# Shaping a nanobody around an aspartate of acyl carrier protein

An aspartate on a helix of bacterial acyl carrier protein sits at the center of this binding site, flanked by a loop with exposed backbone and a small hydrophobic patch. The binder is a nanobody of 124 residues, numbered sequentially along its chain. Every structure and every effect on binding described here is computed, and none is measured.

Target sequence: MTRPVVTREDIFAVVKKNIATVIEGAEGLEVTETASMKDFGADSLEMVEVVSRSMKELRIKIPRTELSTVSNLKELVDIFEHFAAAA

Starting nanobody: QVQLVESGGGLVQPGGSLRLSCAASGFTFSDYVMGWFRQDPGKEREFVAALSHSGGVTAYADSVKGRFTISRDNAKNTLYLQMNNPKPEDTAVYYCARNAEPYSRRFYTPYVYWGQGTQVTVSS

Here is the predicted structure of the unmutated complex.
């Protein structure tokens, strides 16, 4: 059974969109993979919401405990890629 | 004592390039969102670009998107503005500015410390 191919570019685009939706003031900002949660002033609840929306949209399931060490968007996208391949 | 000193202004031809620098001192540079603003005589200062403390998040005025690039070197306490393909309407005094609070979520306002400005003139 073949699943849709989700590219790294697709993952990053979805995560950026959800950052713009969830984090007040982030709409219209340009974001690179090196961006951290401090760059946005995001708290842990905002981060969880960004990830939850992104998992639903991409149809990727990531256990919450896998996310505890993420420090920037590159690491987040790497985890999404890992679980996209494992699904 | 917070100090911001701009340099690199001058005359540039349309379609050329120019790089502005801002040397920062008197505060922990890497804690702050920094911005570039510009001003024509008799007008209010206009937002140009802002950059998060690590450089990972940027905001640009629509009029400069795709042409100007803001960057920083936190090891050298320096903010930059790379101006590519400048147009005559980019002629202005350019100011470096520091956002009011460390780790601010706000990229457009408030800015409370300002440099003296550097003139950029786009001729022809």
């Amino acid at each position: 059974m073949t699943r849709p191919v989700v590219t790294r570019e697709d993952i990053f685009a979805v995560v950026k969109k959800n950052i713009a939706t969830v984090i007040e003031g982030a709409e219209g900002l340009e974001v690179t993979e090196t961006a951290s949660m401090k760059d946005f002033g995001a708290d842990s609840l905002e981060m969880v919401e960004v990830v939850s929306r992104s998992m639903k949209e991409l149809r990727i399931k990531i256990p919450r405990t896998e996310l505890s060490t993420v420090s920037n968007l590159k690491e987040l996208v790497d985890i999404f890629e890992h679980f996209a391949a494992a699904a | 004592q917070v100090q911001l000193v701009e340099s690199g202004g001058g005359l540039v031809q349309p379609g050329g390039s120019l790089r502005l620098s801002c040397a920062a001192s008197g505060f922990t540079f890497s804690d702050y969102v920094m911005g570039w603003f510009r001003q024509d005589p008799g007008k209010e200062r206009e937002f140009v670009a802002a950059l998060s403390h690590s450089g990972g998040v940027t905001a640009y005025a629509d009029s400069v998107k795709g042409r100007f690039t803001i960057s920083r070197d936190n090891a050298k306490n320096t903010l930059y503005l790379q101006m590519n393909n400048p147009k005559p309407e980019d002629t202005a005094v350019y100011y470096c500015a520091r956002n009011a609070e460390p780790y601010s979520r706000r990229f457009y306002t408030p800015y409370v410390y300002w440099g003296q400005g550097t003139q950029v003139t786009v001729s022809s």

The aspartate is the target's D39. The nanobody's CDR2 gathers around it and runs along the target loop from L29 to T32, while CDR3 reaches target residues L29, K38, G41 and E46. Each candidate is built from the running best and compared with it.

## The edge of CDR2 and nearby CDR1

The first candidate changes T to S at position 58, where the threonine makes a backbone-to-backbone hydrogen bond with the target's E30. Predicted affinity rises, and this becomes the running best. Serine keeps the same bond, so the contacts do not explain the gain.

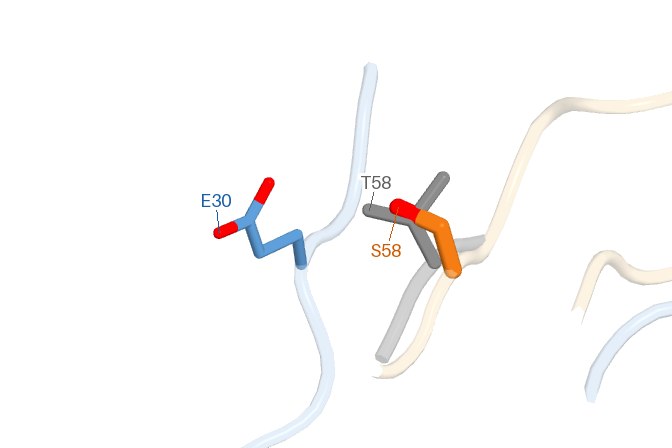
T to S at position 58 near target E30, with the old side chain gray, the new one orange and target residues blue. Here and below, any dashes link polar atoms that lie close in one sampled model; a bond that most other predictions lack is treated as absent in the text.

Next comes V to L at position 33, a CDR1 site with no steady contact with the target. Predicted affinity holds about level, and the running best stands. Leucine also makes no lasting contact, although the binder's R105 now rests against target F40.

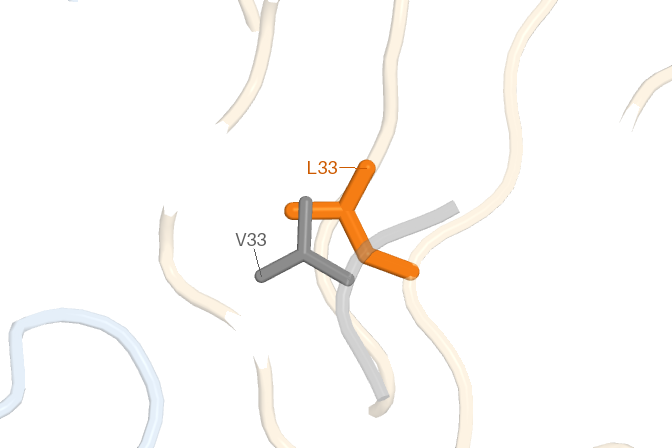
V to L at position 33, with no target residue close enough to be drawn.

## Where CDR2 and CDR3 meet the target

One candidate combines S to V at position 52 with R to L at position 105. The serine touches and hydrogen-bonds to target D39, while the arginine lies against target G41 and forms a salt bridge with E46. Predicted affinity falls sharply, and no reliable binding pose emerges. Both substitutions take a polar partner away from a carboxylate, so either could be responsible.

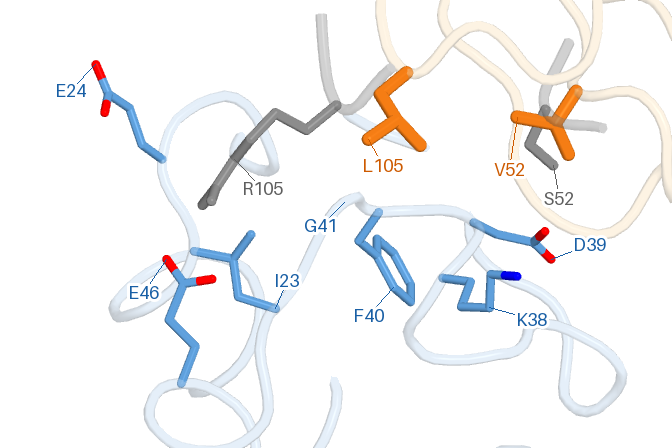
S to V at position 52 and R to L at position 105, with target residues including D39, G41 and E46.

V to L at position 33 returns, now with F to W at position 107. The valine has no steady partner, and the phenylalanine sits against target L29. This time predicted affinity rises, and both substitutions enter the running best. Tryptophan keeps the L29 contact, and the binder's R105 again meets target F40. Since L33 alone made little difference, the broader ring of W107 is the likelier cause, perhaps covering the leucine better, though the two may act together.

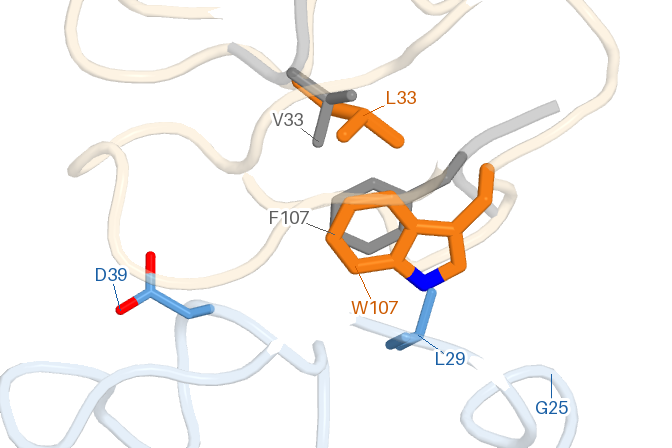
F to W at position 107 and V to L at position 33, with target G25, L29 and D39.

Another pair is S to N at position 52 and G to D at position 56. The serine bonds to target D39, and the glycine's backbone hydrogen-bonds with target T32. A steep fall in predicted affinity follows, with the pose left uncertain. Asparagine may be too large for the serine's place, and the new aspartate may repel D39, but this candidate cannot separate those effects.

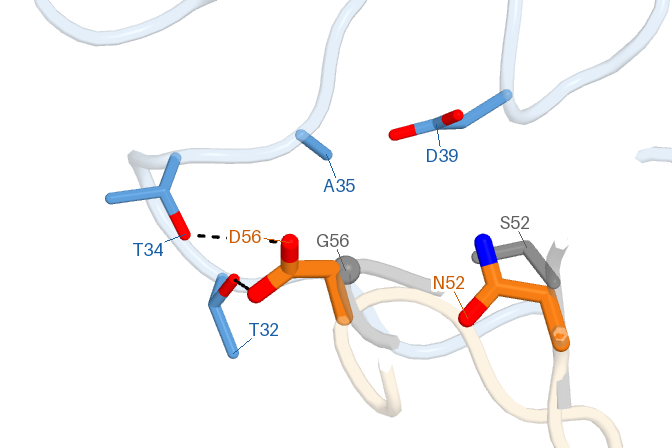
S to N at position 52 and G to D at position 56, with target T32, T34, A35 and D39.

G to L at position 56 alters that same glycine, whose hold on target T32 is entirely through its backbone. Predicted affinity falls. Leucine keeps the T32 bonds and touches target T32, T34 and A35, and the binder's V57 reaches target V31. However, target D39 loses hydrogen bonds from the binder's H53 and the backbone of S54. The bulky side chain probably nudges CDR2 away from the aspartate, so the added contact comes at a price.

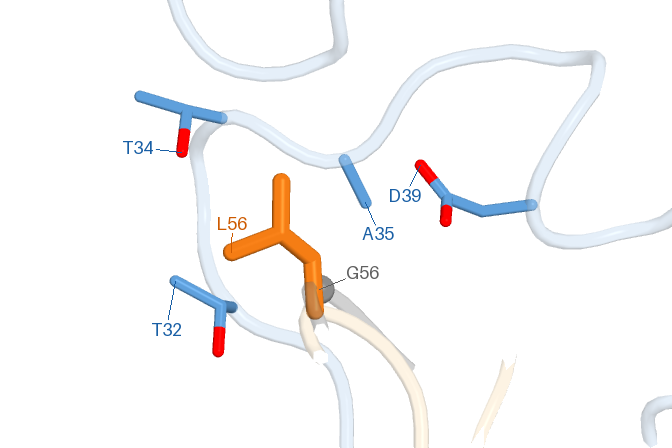
G to L at position 56, with target T32, T34, A35 and D39.

S to T at position 58 puts threonine back where serine pairs its backbone with target E30. The result is a fall in predicted affinity. The backbone bond remains, so the reason is again unclear, but the preference for serine now appears in both directions.

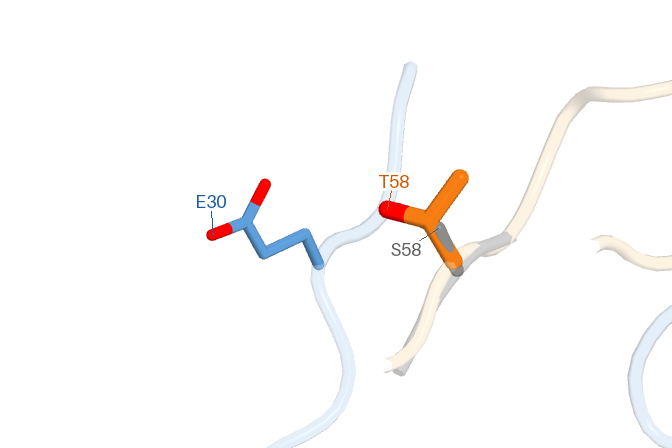
S to T at position 58, beside target E30.

## Around the target's F40 and its acidic neighbors

The next candidate changes R to F at position 105. In the running best, this arginine lies along target F40 and G41 and pairs with E46. Predicted affinity falls a long way, and the complex cannot be placed with confidence. A phenyl ring offers hydrophobic surface but has no charge to answer E46, which suggests that filling the space is not enough.

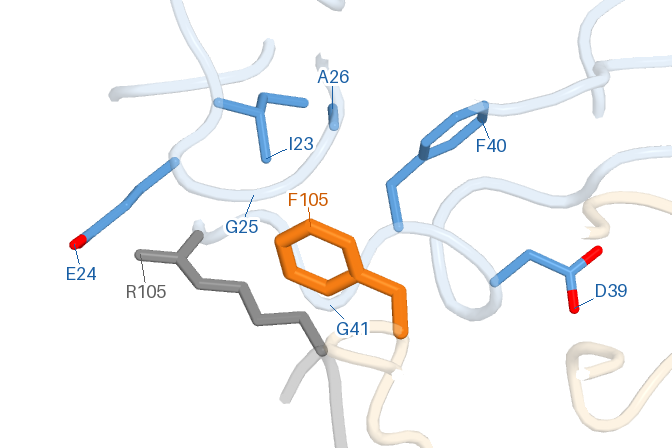
R to F at position 105, with target residues including I23, E24, F40 and G41.

V to K at position 57 comes together with R to E at position 105. The valine nestles among target L29, D39 and F40, and the arginine supplies the salt bridge to E46. Here predicted affinity falls heavily, without a dependable pose. Lysine brings charge into a largely hydrophobic spot, while glutamate would face another acid. Either is a plausible cause.

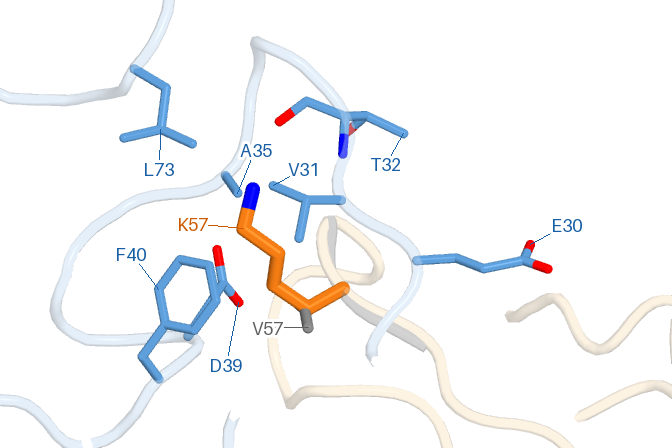
V to K at position 57, laid onto the earlier design's pose, with target residues including V31, A35, D39 and F40.

With S to N at position 54, the residue replaced is one that hydrogen-bonds to target D39 through both its backbone and its side chain. Predicted affinity falls. Asparagine bonds to target S36 and D39, and the binder's R105 gains a bond to the backbone of target F40, but the backbone bond from position 54 disappears. The compact serine seems better able to present both kinds of donor to the aspartate.

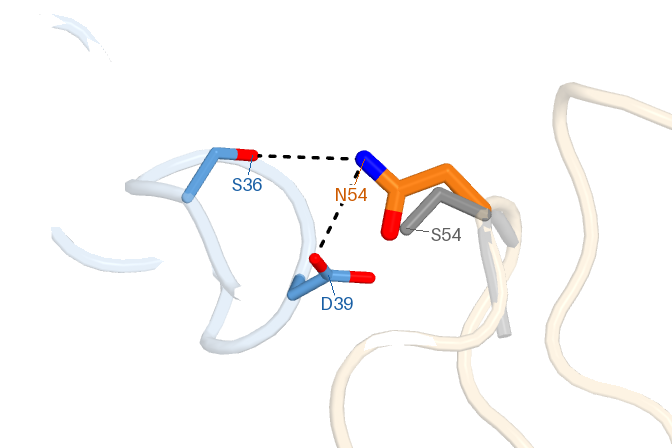
S to N at position 54, with target S36 and D39.

R to D at position 105 replaces the arginine that spans target F40, G41 and E46. The fall in predicted affinity is large. Aspartate only grazes F40 and G41, the salt bridge is gone, and the binder's S54 loses its backbone bond to target D39. Together with the phenylalanine result, this suggests that the position needs both reach and positive charge.

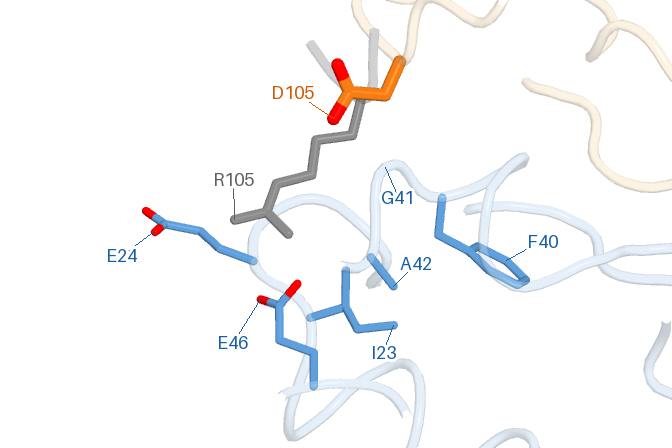
R to D at position 105, with target residues including F40, G41 and E46.

V to L at position 57 lengthens the side chain lodged between target L29, D39 and F40. Predicted affinity falls below that of the running best. Leucine keeps D39 and F40 but trades L29 for V31 and A35, and the binder's R105 bonds to the backbone of target F40. Meanwhile, the binder's H53 no longer rests against target K38 and D39, and its Y103 leaves K38. The larger residue probably shifts how the whole nanobody sits.

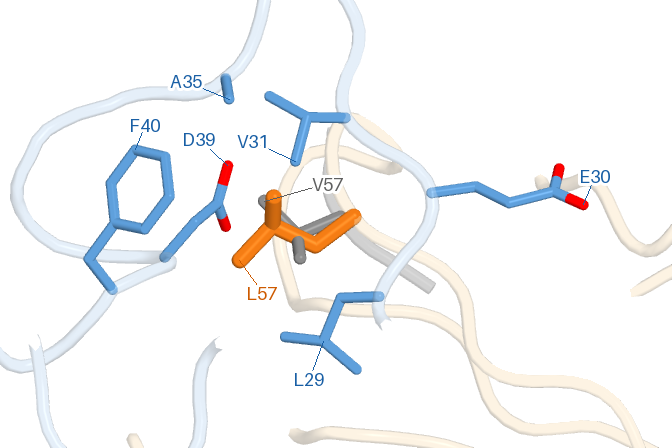
V to L at position 57, with target residues including L29, V31, A35, D39 and F40.

## Between the target's loop and D39

A further candidate joins S to Y at position 58 with W to R at position 107. The serine is backbone-bonded to target E30, and the tryptophan covers target L29. Predicted affinity falls markedly, and the modelled pose is unreliable. Tyrosine may crowd the loop, and arginine may be a poor cover for leucine, but neither is tested alone.

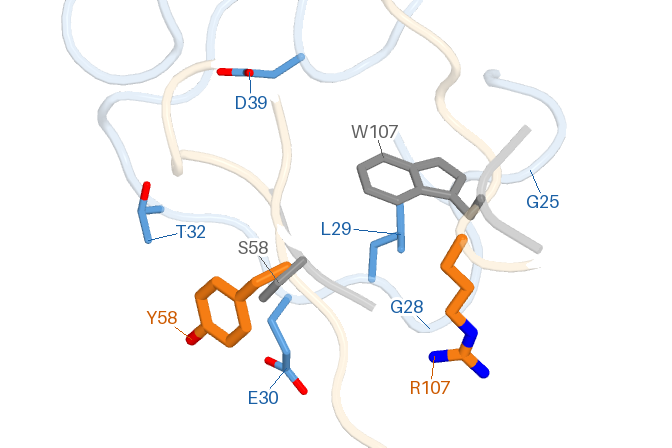
S to Y at position 58 and W to R at position 107, with target residues including G28, L29, E30 and T32.

S to M at position 54 revisits the serine whose backbone and hydroxyl both bond to target D39. Again, predicted affinity falls. Methionine keeps the backbone bond and leans against D39, but the side-chain bond is lost, as is the one from the binder's H53. Asparagine and methionine each preserve only part of the serine's arrangement, which likely explains why neither matches it.

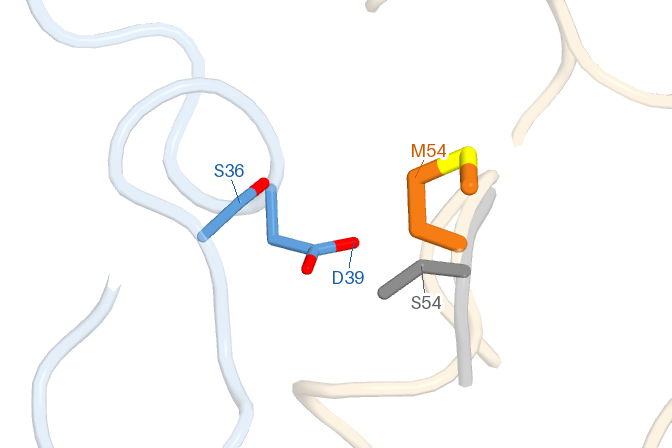
S to M at position 54, with target S36 and D39.

S to T at position 52 adds a methyl group to the serine that touches and hydrogen-bonds to target D39. Predicted affinity falls steeply, and no trustworthy pose is found. Because threonine retains a hydroxyl, the likely problem is room or geometry. That reading also fits the earlier candidates with valine and asparagine here, both larger than serine.

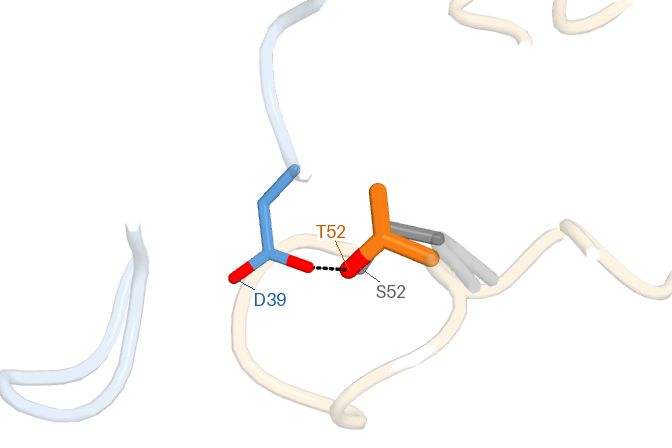
S to T at position 52, beside target D39.

W to D at position 107 exchanges the ring lying over target L29 for a short acid. There is a large fall in predicted affinity, and the binding mode is in doubt. Aspartate probably leaves the leucine uncovered while adding negative charge near an already acidic surface.

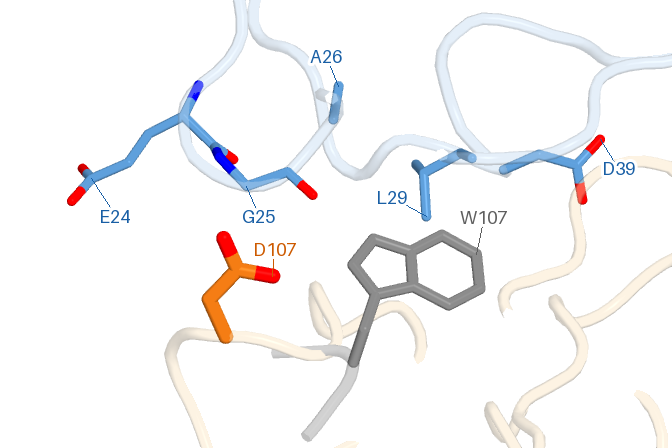
W to D at position 107, laid onto the earlier design's pose, with target residues including E24, G25, L29 and D39.

G to A at position 56 adds a methyl group to the glycine that is backbone-bonded to target T32. Predicted affinity rises sharply, making this the running best. Alanine keeps the T32 bonds and touches target A35, while the hydrogen bonds around D39 stay intact. A methyl group appears to fill a small gap that leucine overfills, and it may also make the loop less flexible.

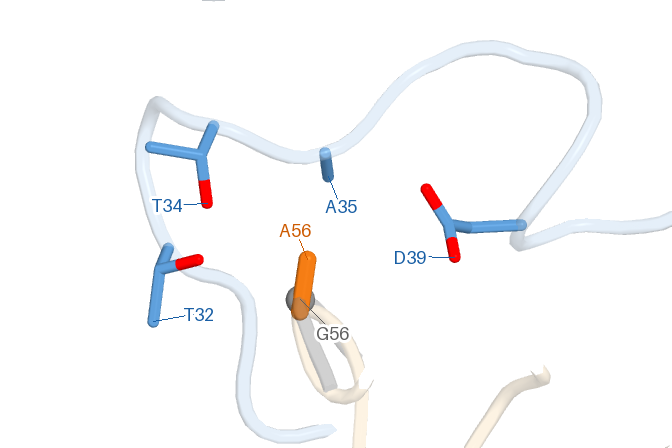
G to A at position 56, with target T32, T34, A35 and D39.

E to Q at position 101 removes a charge from a CDR3 residue with no steady target contact. Predicted affinity is essentially unchanged, so the running best keeps its glutamate. Glutamine finds no lasting partner either, suggesting that this charge matters little to the interface.

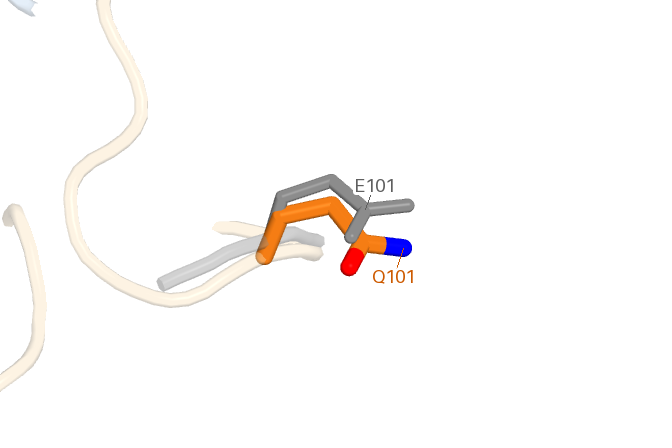
E to Q at position 101, with no target residue close enough to be drawn.

## What this surface asks of a binder

The best design overall carries V to L at position 33, G to A at position 56, T to S at position 58 and F to W at position 107. Its predicted affinity is far above that of the starting nanobody, and its interface is modelled with confidence.

Final nanobody: QVQLVESGGGLVQPGGSLRLSCAASGFTFSDYLMGWFRQDPGKEREFVAALSHSGAVSAYADSVKGRFTISRDNAKNTLYLQMNNPKPEDTAVYYCARNAEPYSRRWYTPYVYWGQGTQVTVSS

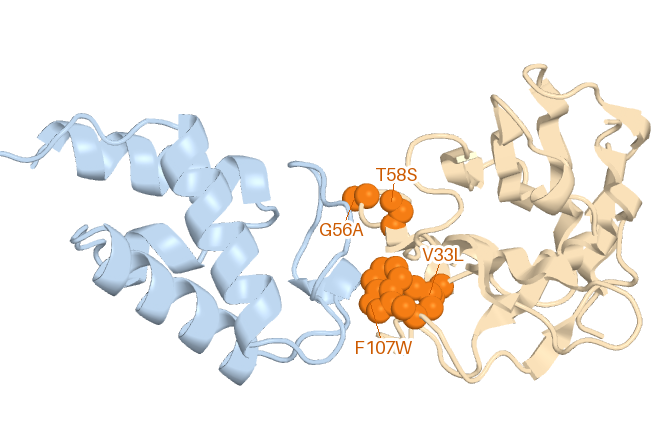
The whole final complex, with the target pale blue, the binder pale orange and the side chains that differ from the start as orange spheres.

The predictions favor a close ring of hydrogen-bond donors around target D39, supplied by the binder's S52, H53 and S54, with small serines at 52 and 54. Along the target loop, they favor backbone pairing and compact side chains: alanine at 56 beside T32 and A35, valine at 57 against L29 and F40, and serine at 58 opposite E30.

In CDR3, the preferred residues are a long, positive arginine at 105 for target E46 and a large aromatic ring at 107 for target L29. The binder's Y60 and Y103 also touch target E30 and K38, respectively, but are never varied. Positions 33 and 101 lack steady contacts and show little effect when changed alone.

The predictions argue against acids at 105 or 107, against giving up the salt bridge, and against anything larger than serine at 52, alanine at 56 or valine at 57. On this surface, added contact is favored only when it leaves the arrangement around D39 undisturbed.